Researcher: The target is the probable thioesterase YBR096W from Saccharomyces cerevisiae.

Target sequence: MGVCTIFRWLFAAYLLSSYKSLPGAYFVRFYYYVIQNLFLPMFTGFETENIKKLEKNEYGCFSYTSLDTYASPFECDFYFHKSNSTYFAELDISRGNLMCKIFQKLMLNSKHYPYIPVANVFTNFLKEIKPFQKYSVSSRIICWDEKWIYVMSRFTIKKGTVLCSLSLTKYVLKDGRKTIKPKDALEYCGLYNEKVAKISEDNLKLLTERCGFHETVPLENLSQEYCSEI

Starting minibinder: GLEEELMKVVDDFVKNEDPSPDEMFISFMKIMKLFKKIFDANGKNKELLAKLAAYSMGAHMAHAYAVDARRSQ

Backbone model:
Amino acid sequence: MGVCTIFRWLFAAYLLSSYKSLPGAYFVRFYYYVIQNLFLPMFTGFETENIKKLEKNEYGCFSYTSLDTYASPFECDFYFHKSNSTYFAELDISRGNLMCKIFQKLMLNSKHYPYIPVANVFTNFLKEIKPFQKYSVSSRIICWDEKWIYVMSRFTIKKGTVLCSLSLTKYVLKDGRKTIKPKDALEYCGLYNEKVAKISEDNLKLLTERCGFHETVPLENLSQEYCSEI
Amino acid sequence: GLEEELMKVVDDFVKNEDPSPDEMFISFMKIMKLFKKIFDANGKNKELLAKLAAYSMGAHMAHAYAVDARRSQ
Repeated sequence: MGVCTIFRWLFAAYLLSSYKSLPGAYFVRFYYYVIQNLFLPMFTGFETENIKKLEKNEYGCFSYTSLDTYASPFECDFYFHKSNSTYFAELDISRGNLMCKIFQKLMLNSKHYPYIPVANVFTNFLKEIKPFQKYSVSSRIICWDEKWIYVMSRFTIKKGTVLCSLSLTKYVLKDGRKTIKPKDALEYCGLYNEKVAKISEDNLKLLTERCGFHETVPLENLSQEYCSEI
Repeated sequence: GLEEELMKVVDDFVKNEDPSPDEMFISFMKIMKLFKKIFDANGKNKELLAKLAAYSMGAHMAHAYAVDARRSQ
């Protein structure tokens, strides 16, 4: 009764904790945010509380999303830490939520079907995440140029105090075959002003001049004081 | 009509055996926007709306789920 029953409950808890590894789990998790940010707002009004909150915020384009989760046992490798290959699903979900929220006004336009393909992703793995360890994935736009939007994502533990991984994603905005300039998209969403343009310019210089394959510390230490959670 | 347009978007997506993530997203957005237009035109006919939602979004999600499941093997 005691020992055998305890092991049955532990095995059941282990299986339940591994829901992220089920076939189709990524699809369900990702489309949850599509429905929440894009579908349901069609029925409550296109001038959502999110759009209003972003437009009232002088630094709204630099708002971040946060995804709180834990390292599932099936995500971990033989060295008892989260496998490098499993980071990209969480990254995708965090970034998808962000882009749906930042460009919500653009996405809800009834005449157009914009989309935001990923051009590349760079990830620097700094510290291991152990089985069952709770962590957060936060994502935000840090800068843009004439074509690309650059999103920084941070994997953190201990309530955001320890950085485990940093990712940089390069996006292009498209509508059919046409490329939408980042400035134009941000203006349409009411998120472009001279202050954010200056911050973007400074961050772009930092990214291109001080960061690369061997060095990400400038991005790790990038200021977030003006950023709000969305 | 709008209902026929909606069903064509669904049919075209389901016939695509290897859709990219972008193709899945665009197709789903088209379905959602067409459904909203039908909802606005037929808001009193709840039975029609429930059937259209189930068939259009359900078929899209089932196909996308099947594709994702195959790629996870």

Modeller: All structures and shifts in binding here are computational predictions, not measurements.

Researcher: With the starting design as the reference, what do M57F and M61D do?

Modeller: They are expected to hurt. On binder helix 3, Met57 rests against target Phe39, and Met61 against target Phe27 and Ile35. Neither replacement holds a steady contact. A charged aspartate probably suits this greasy surface poorly, though either change could be responsible.

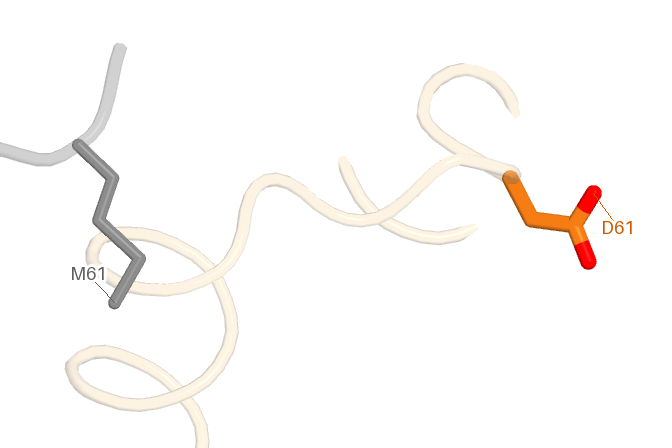
M61D is shown with the old binder laid onto the new pose, old side chain gray and new orange; target residues, otherwise blue, are too distant to appear. Here and below, any dashes link polar atoms that lie close in one sampled model; the description keeps to bonds found in a majority of the models.

Researcher: What about K36R, on helix 2?

Modeller: Computed binding stays about level. Arginine keeps lysine's contact with target Met42 and trades target Phe43 for Phe46. Both side chains are long and positively charged, which may make them interchangeable here.

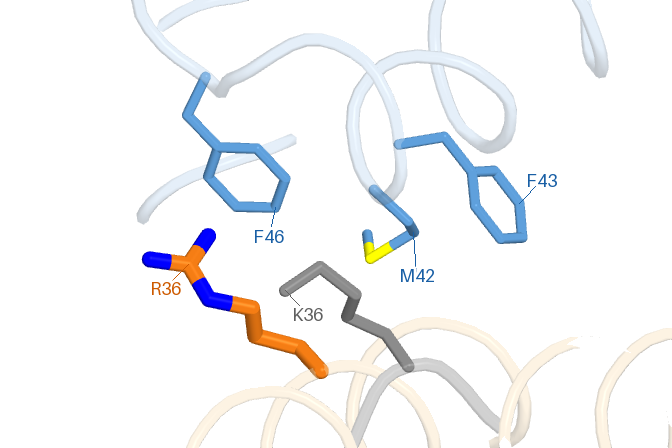
K36R is shown with target Met42, Phe43 and Phe46.

Researcher: And M29L, M32A and M61F together?

Modeller: They are expected to make little difference. Binder residue 29 shifts from target Leu38 to Tyr113, while the small Ala32 still reaches target Phe39 and Met42. The new Phe61 keeps methionine's partners and adds target Tyr31, with no net benefit to the mutant.

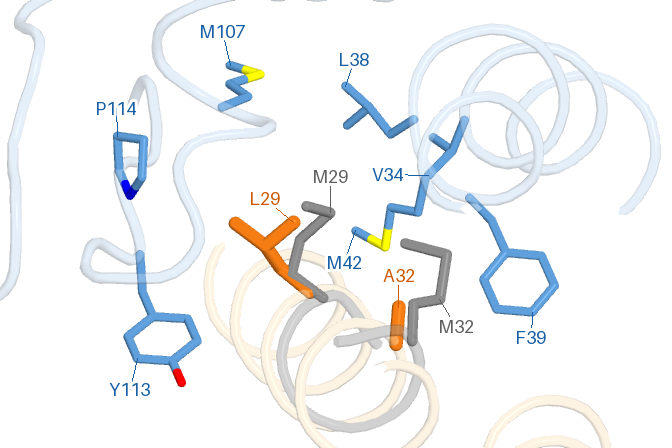
M29L and M32A appear with target Leu38, Phe39, Met42 and Tyr113.

Researcher: How does the mutant with K30N, M61W and D68S fare?

Modeller: Computed binding goes down. Binder Asn30 still meets target Tyr113, but Trp61 loses target Ile35, and Ser68 only grazes target Phe27, where aspartate packed. Thinner packing along helix 3 may be the cost, though no single change can be blamed.

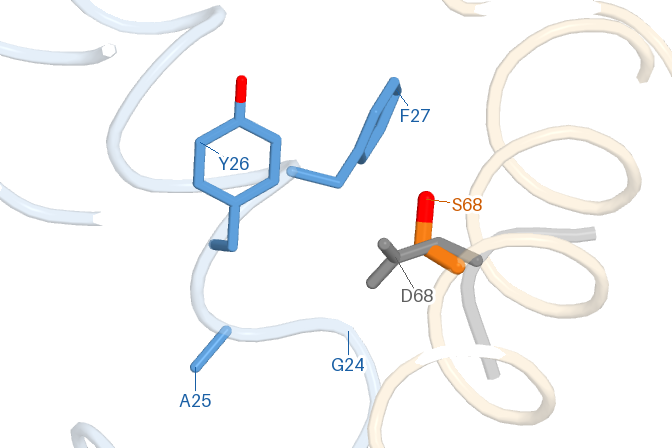
D68S is shown with target Gly24, Ala25, Tyr26 and Phe27.

Researcher: What does A69N do?

Modeller: It leaves computed binding much the same. Alanine and asparagine both merely brush target Pro23, so this spot near the binder's end seems too peripheral for the added amide to matter.

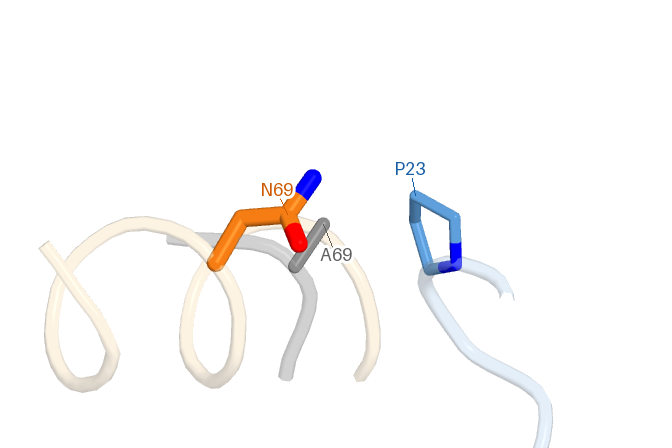
A69N appears beside target Pro23.

Researcher: And Y65F?

Modeller: It is expected neither to help nor to hurt. Removing the hydroxyl removes a hydrogen bond to the backbone of target Pro23. The ring also leaves target Phe27 but stays against Pro23 and Gly24, suggesting that the bond is dispensable.

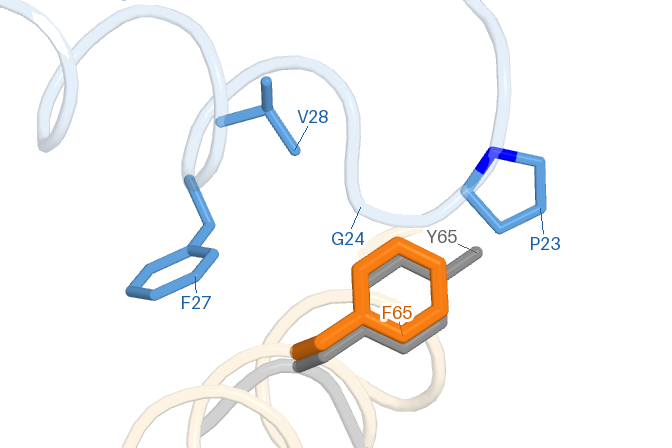
Y65F is shown with target Pro23, Gly24 and Phe27.

Researcher: What happens with F28L, F35W and Y65K?

Modeller: This set is expected to hurt. Binder Leu28 keeps target Tyr31 and Val34 but swaps Ile35 for Phe30. Binder Trp35 retains target Phe39 and Phe43, while Lys65 holds only target Pro23. Helix 2 also loses contacts with target Leu38, Met42 and Tyr115, so the altered shapes may seat it less well.

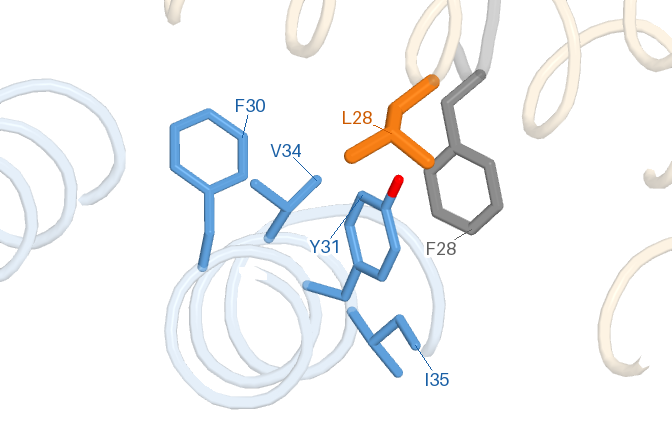
F28L appears among target Phe30, Tyr31, Val34 and Ile35.

Researcher: How about F39Y, M61F and Y65I in the binder?

Modeller: Computed binding hardly moves. Binder Tyr39 lies against target Phe43 as phenylalanine did, and Phe61 keeps target Phe27 and Ile35. Binder Ile65 leaves the target's Pro23 and Gly24, keeping Phe27 and adding Val28, apparently an even exchange of nonpolar contacts.

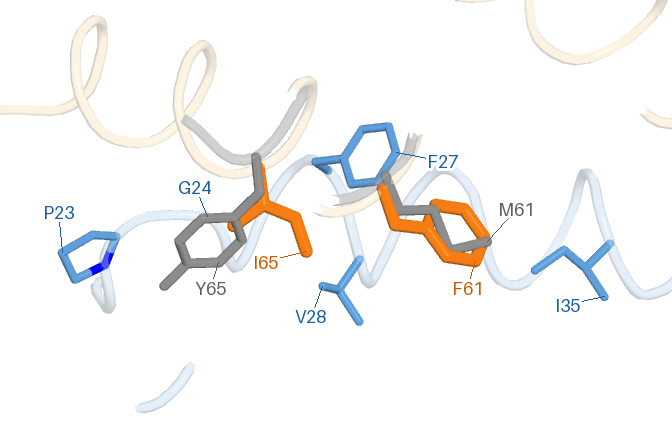
Y65I and M61F are shown with target Pro23, Phe27, Val28 and Ile35.

Researcher: And M61F alone?

Modeller: No real shift in binding is predicted. The ring covers target Phe27 and Ile35 just as methionine does, so either hydrophobic side chain seems adequate.

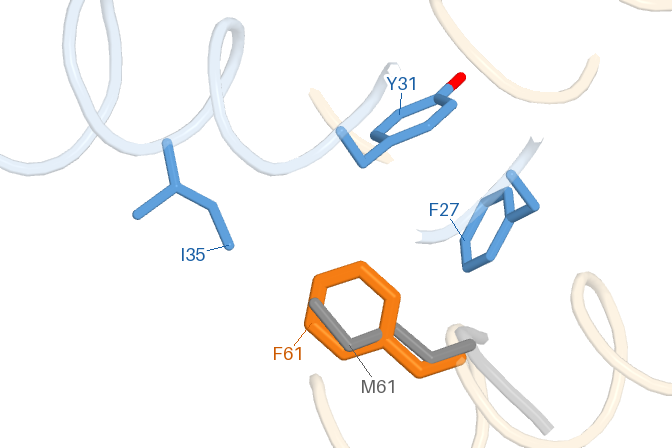
M61F appears with target Phe27, Tyr31 and Ile35.

Researcher: What comes of H60W?

Modeller: Computed binding goes up slightly, and this mutant becomes the reference. Histidine on helix 3 scarcely reaches target Tyr31, whereas tryptophan lies against both Tyr31 and Phe27. Its broader, less polar ring probably covers these aromatic residues better. The backbone of binder Phe25 also gains a hydrogen bond to target Tyr31.

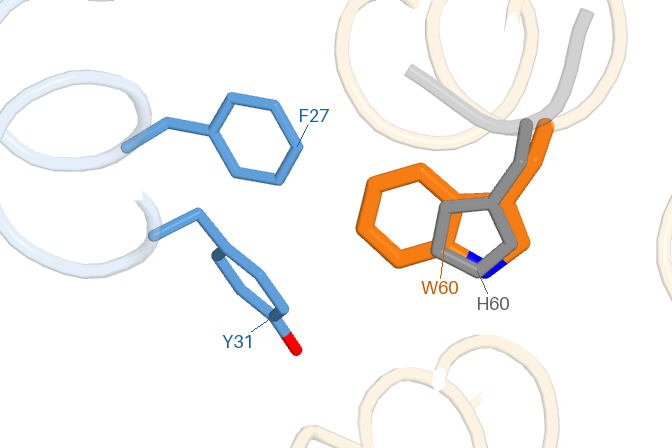
H60W is shown with target Phe27 and Tyr31.

Researcher: With Trp60 in place, what does M61W do?

Modeller: Computed binding is essentially unchanged. Binder Met61 now touches only target Phe27, and tryptophan adds Tyr31. However, binder Met32, Phe35 and Met57 lose target Met42, Phe43 and Phe39 respectively, which may cancel the gain.

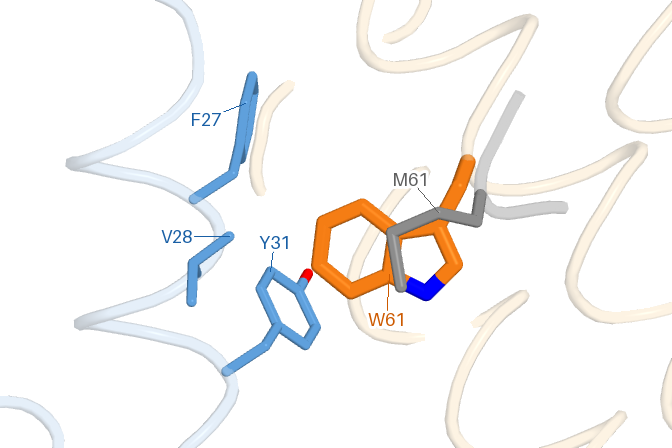
M61W appears with target Phe27, Val28 and Tyr31.

Researcher: What about M29L, M32A and Y65I?

Modeller: Together they are expected to be neutral. Binder Leu29 exchanges target Leu38 for the loop residues Tyr113 and Pro114, and Ala32 keeps target Phe39 and Met42. Binder residue 65 moves from target Pro23 and Gly24 to Phe27. Packing seems to be rearranged without improving.

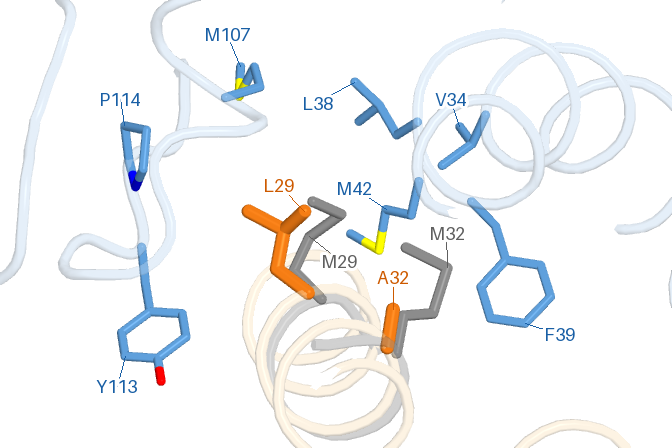
M29L and M32A are shown with target Leu38, Phe39, Met42, Tyr113 and Pro114.

Researcher: And M32S, A53I and Y65I?

Modeller: These are expected to help, and all three join Trp60 in the reference. Binder Ala53 has no steady contact, but the larger isoleucine reaches target Phe39. Binder Ser32 keeps target Phe39 and Met42, Ile65 moves onto target Phe27, and Lys36 gains a hydrogen bond to the backbone of target Met42. A small residue at 32 and a larger one at 53 may fit around target Phe39 better, but their effects are not separated.

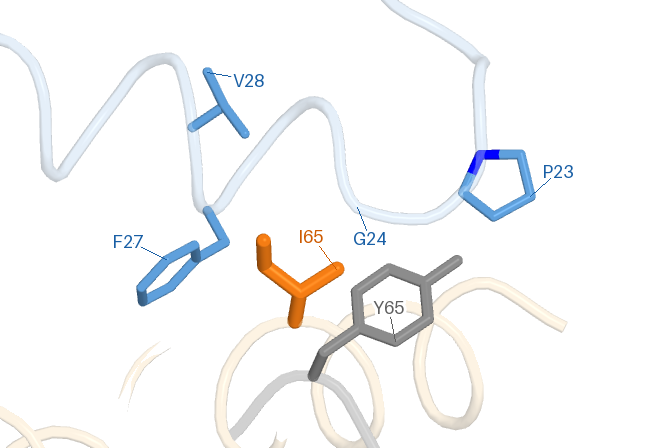
Y65I appears with target Pro23, Gly24, Phe27 and Val28.

Researcher: What do F35L and A64G do from there?

Modeller: Computed binding goes up, so the reference takes on both. Binder Leu35 keeps the contact with target Phe39 using less bulk, while Gly64 largely gives up alanine's contact with target Phe27. Binder Ile65 gains target Val28. Smaller side chains might let the helices settle, but the contacts don't clearly explain the gain.

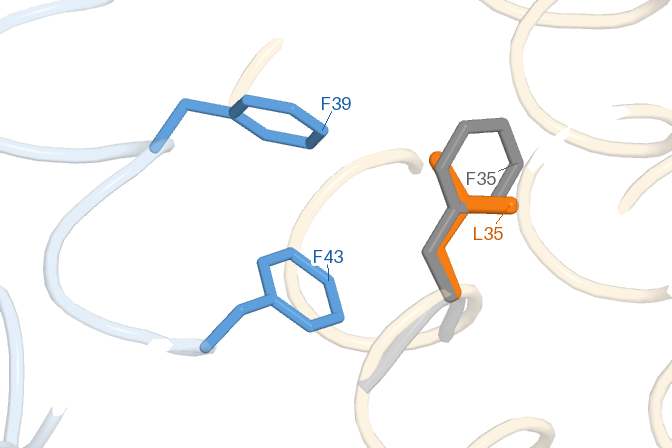
F35L is shown with target Phe39 and Phe43.

Researcher: How does the mutant with D22E, K33Y and M61Y compare?

Modeller: Its computed binding goes down. Binder Lys33 hydrogen bonds to the target backbone at Met107, Ser110 and His112, and tyrosine loses the His112 bond. Binder Glu22 keeps target Tyr115 but loses Pro117, while Tyr61 adds target Val28. Binder Lys36 also lets go of target Met42. Lysine's flexible amine may suit the backbone oxygens near position 33 better, though that change is not isolated.

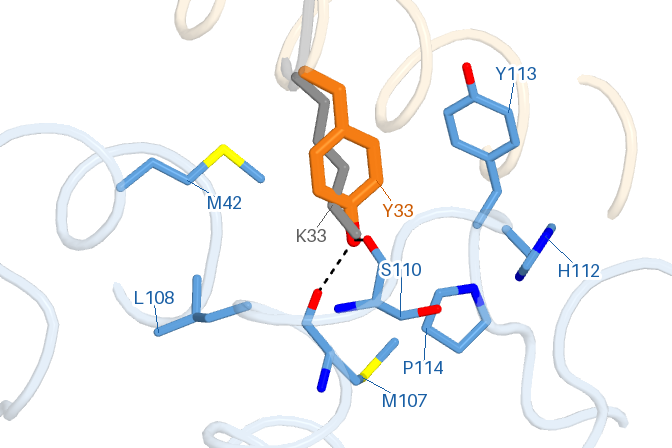
K33Y appears with target Met42, Met107, Ser110, His112 and Tyr113.

Researcher: And S32Y, W60Y and I65L?

Modeller: They are expected to hurt badly. Binder Tyr32 adds packing and a backbone hydrogen bond at target Leu38, Tyr60 keeps tryptophan's partners and hydrogen bonds to target Tyr31, and Leu65 moves from target Val28 to Gly24. Meanwhile, binder Phe25 loses target Leu38 and its bond to Tyr31, and binder Lys33 loses target Met42. The bulky ring at 32 may displace its neighbours despite the new bonds, although the other changes could share the blame.

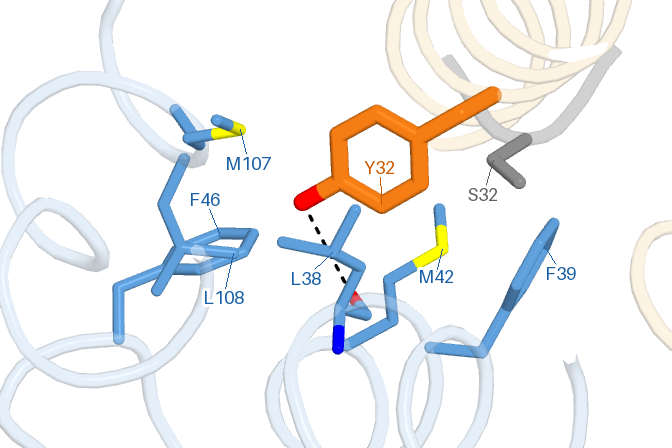
S32Y is shown with target Leu38, Phe39 and Met42.

Researcher: Which design ranks best overall?

Modeller: The one carrying M32S, F35L, A53I, H60W, A64G and Y65I. Its computed binding is far above that of the start, and its interface is predicted with confidence.

Its sequence: GLEEELMKVVDDFVKNEDPSPDEMFISFMKISKLLKKIFDANGKNKELLAKLIAYSMGAWMAHGIAVDARRSQ

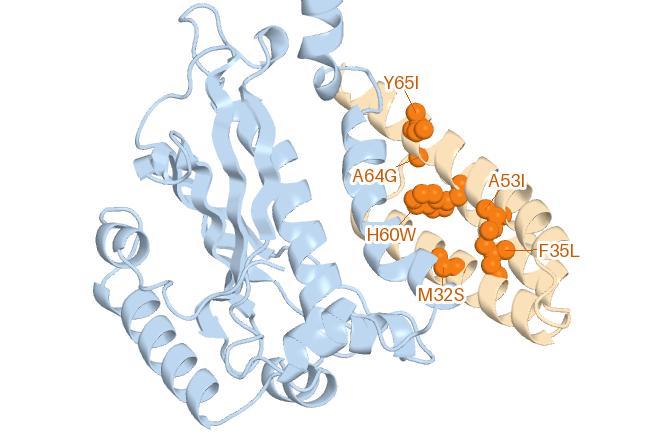
The whole final complex has the target pale blue, the binder pale orange, and side chains that differ from the start as orange spheres.

Researcher: So what does this target want from a binder?

Modeller: The predictions favor hydrophobic cover for the target's helical surface from Phe27 to Phe43. Binder helix 2 supplies Phe25, Phe28, Met29, Leu35 and Phe39, while helix 3 supplies Leu49, Ile53, Met57, Trp60, Met61 and Ile65. Binder Lys33, Lys36 and Asp68 add hydrogen bonds to the target backbone, and binder Asp22 and Ile26 meet target Tyr115.

Tryptophan at binder position 60 is slightly favored on its own. Small Ser32 with branched Ile53 and Ile65 is favored as a group, as is Leu35 with Gly64. Position 61 accepts methionine, phenylalanine or tryptophan about equally.

The predictions disfavor mutants with aspartate at 61, lysine at 65, tyrosine in place of Lys33, or added bulk from Tyr32 or Trp35, though each of those warnings rests on changes made in combination.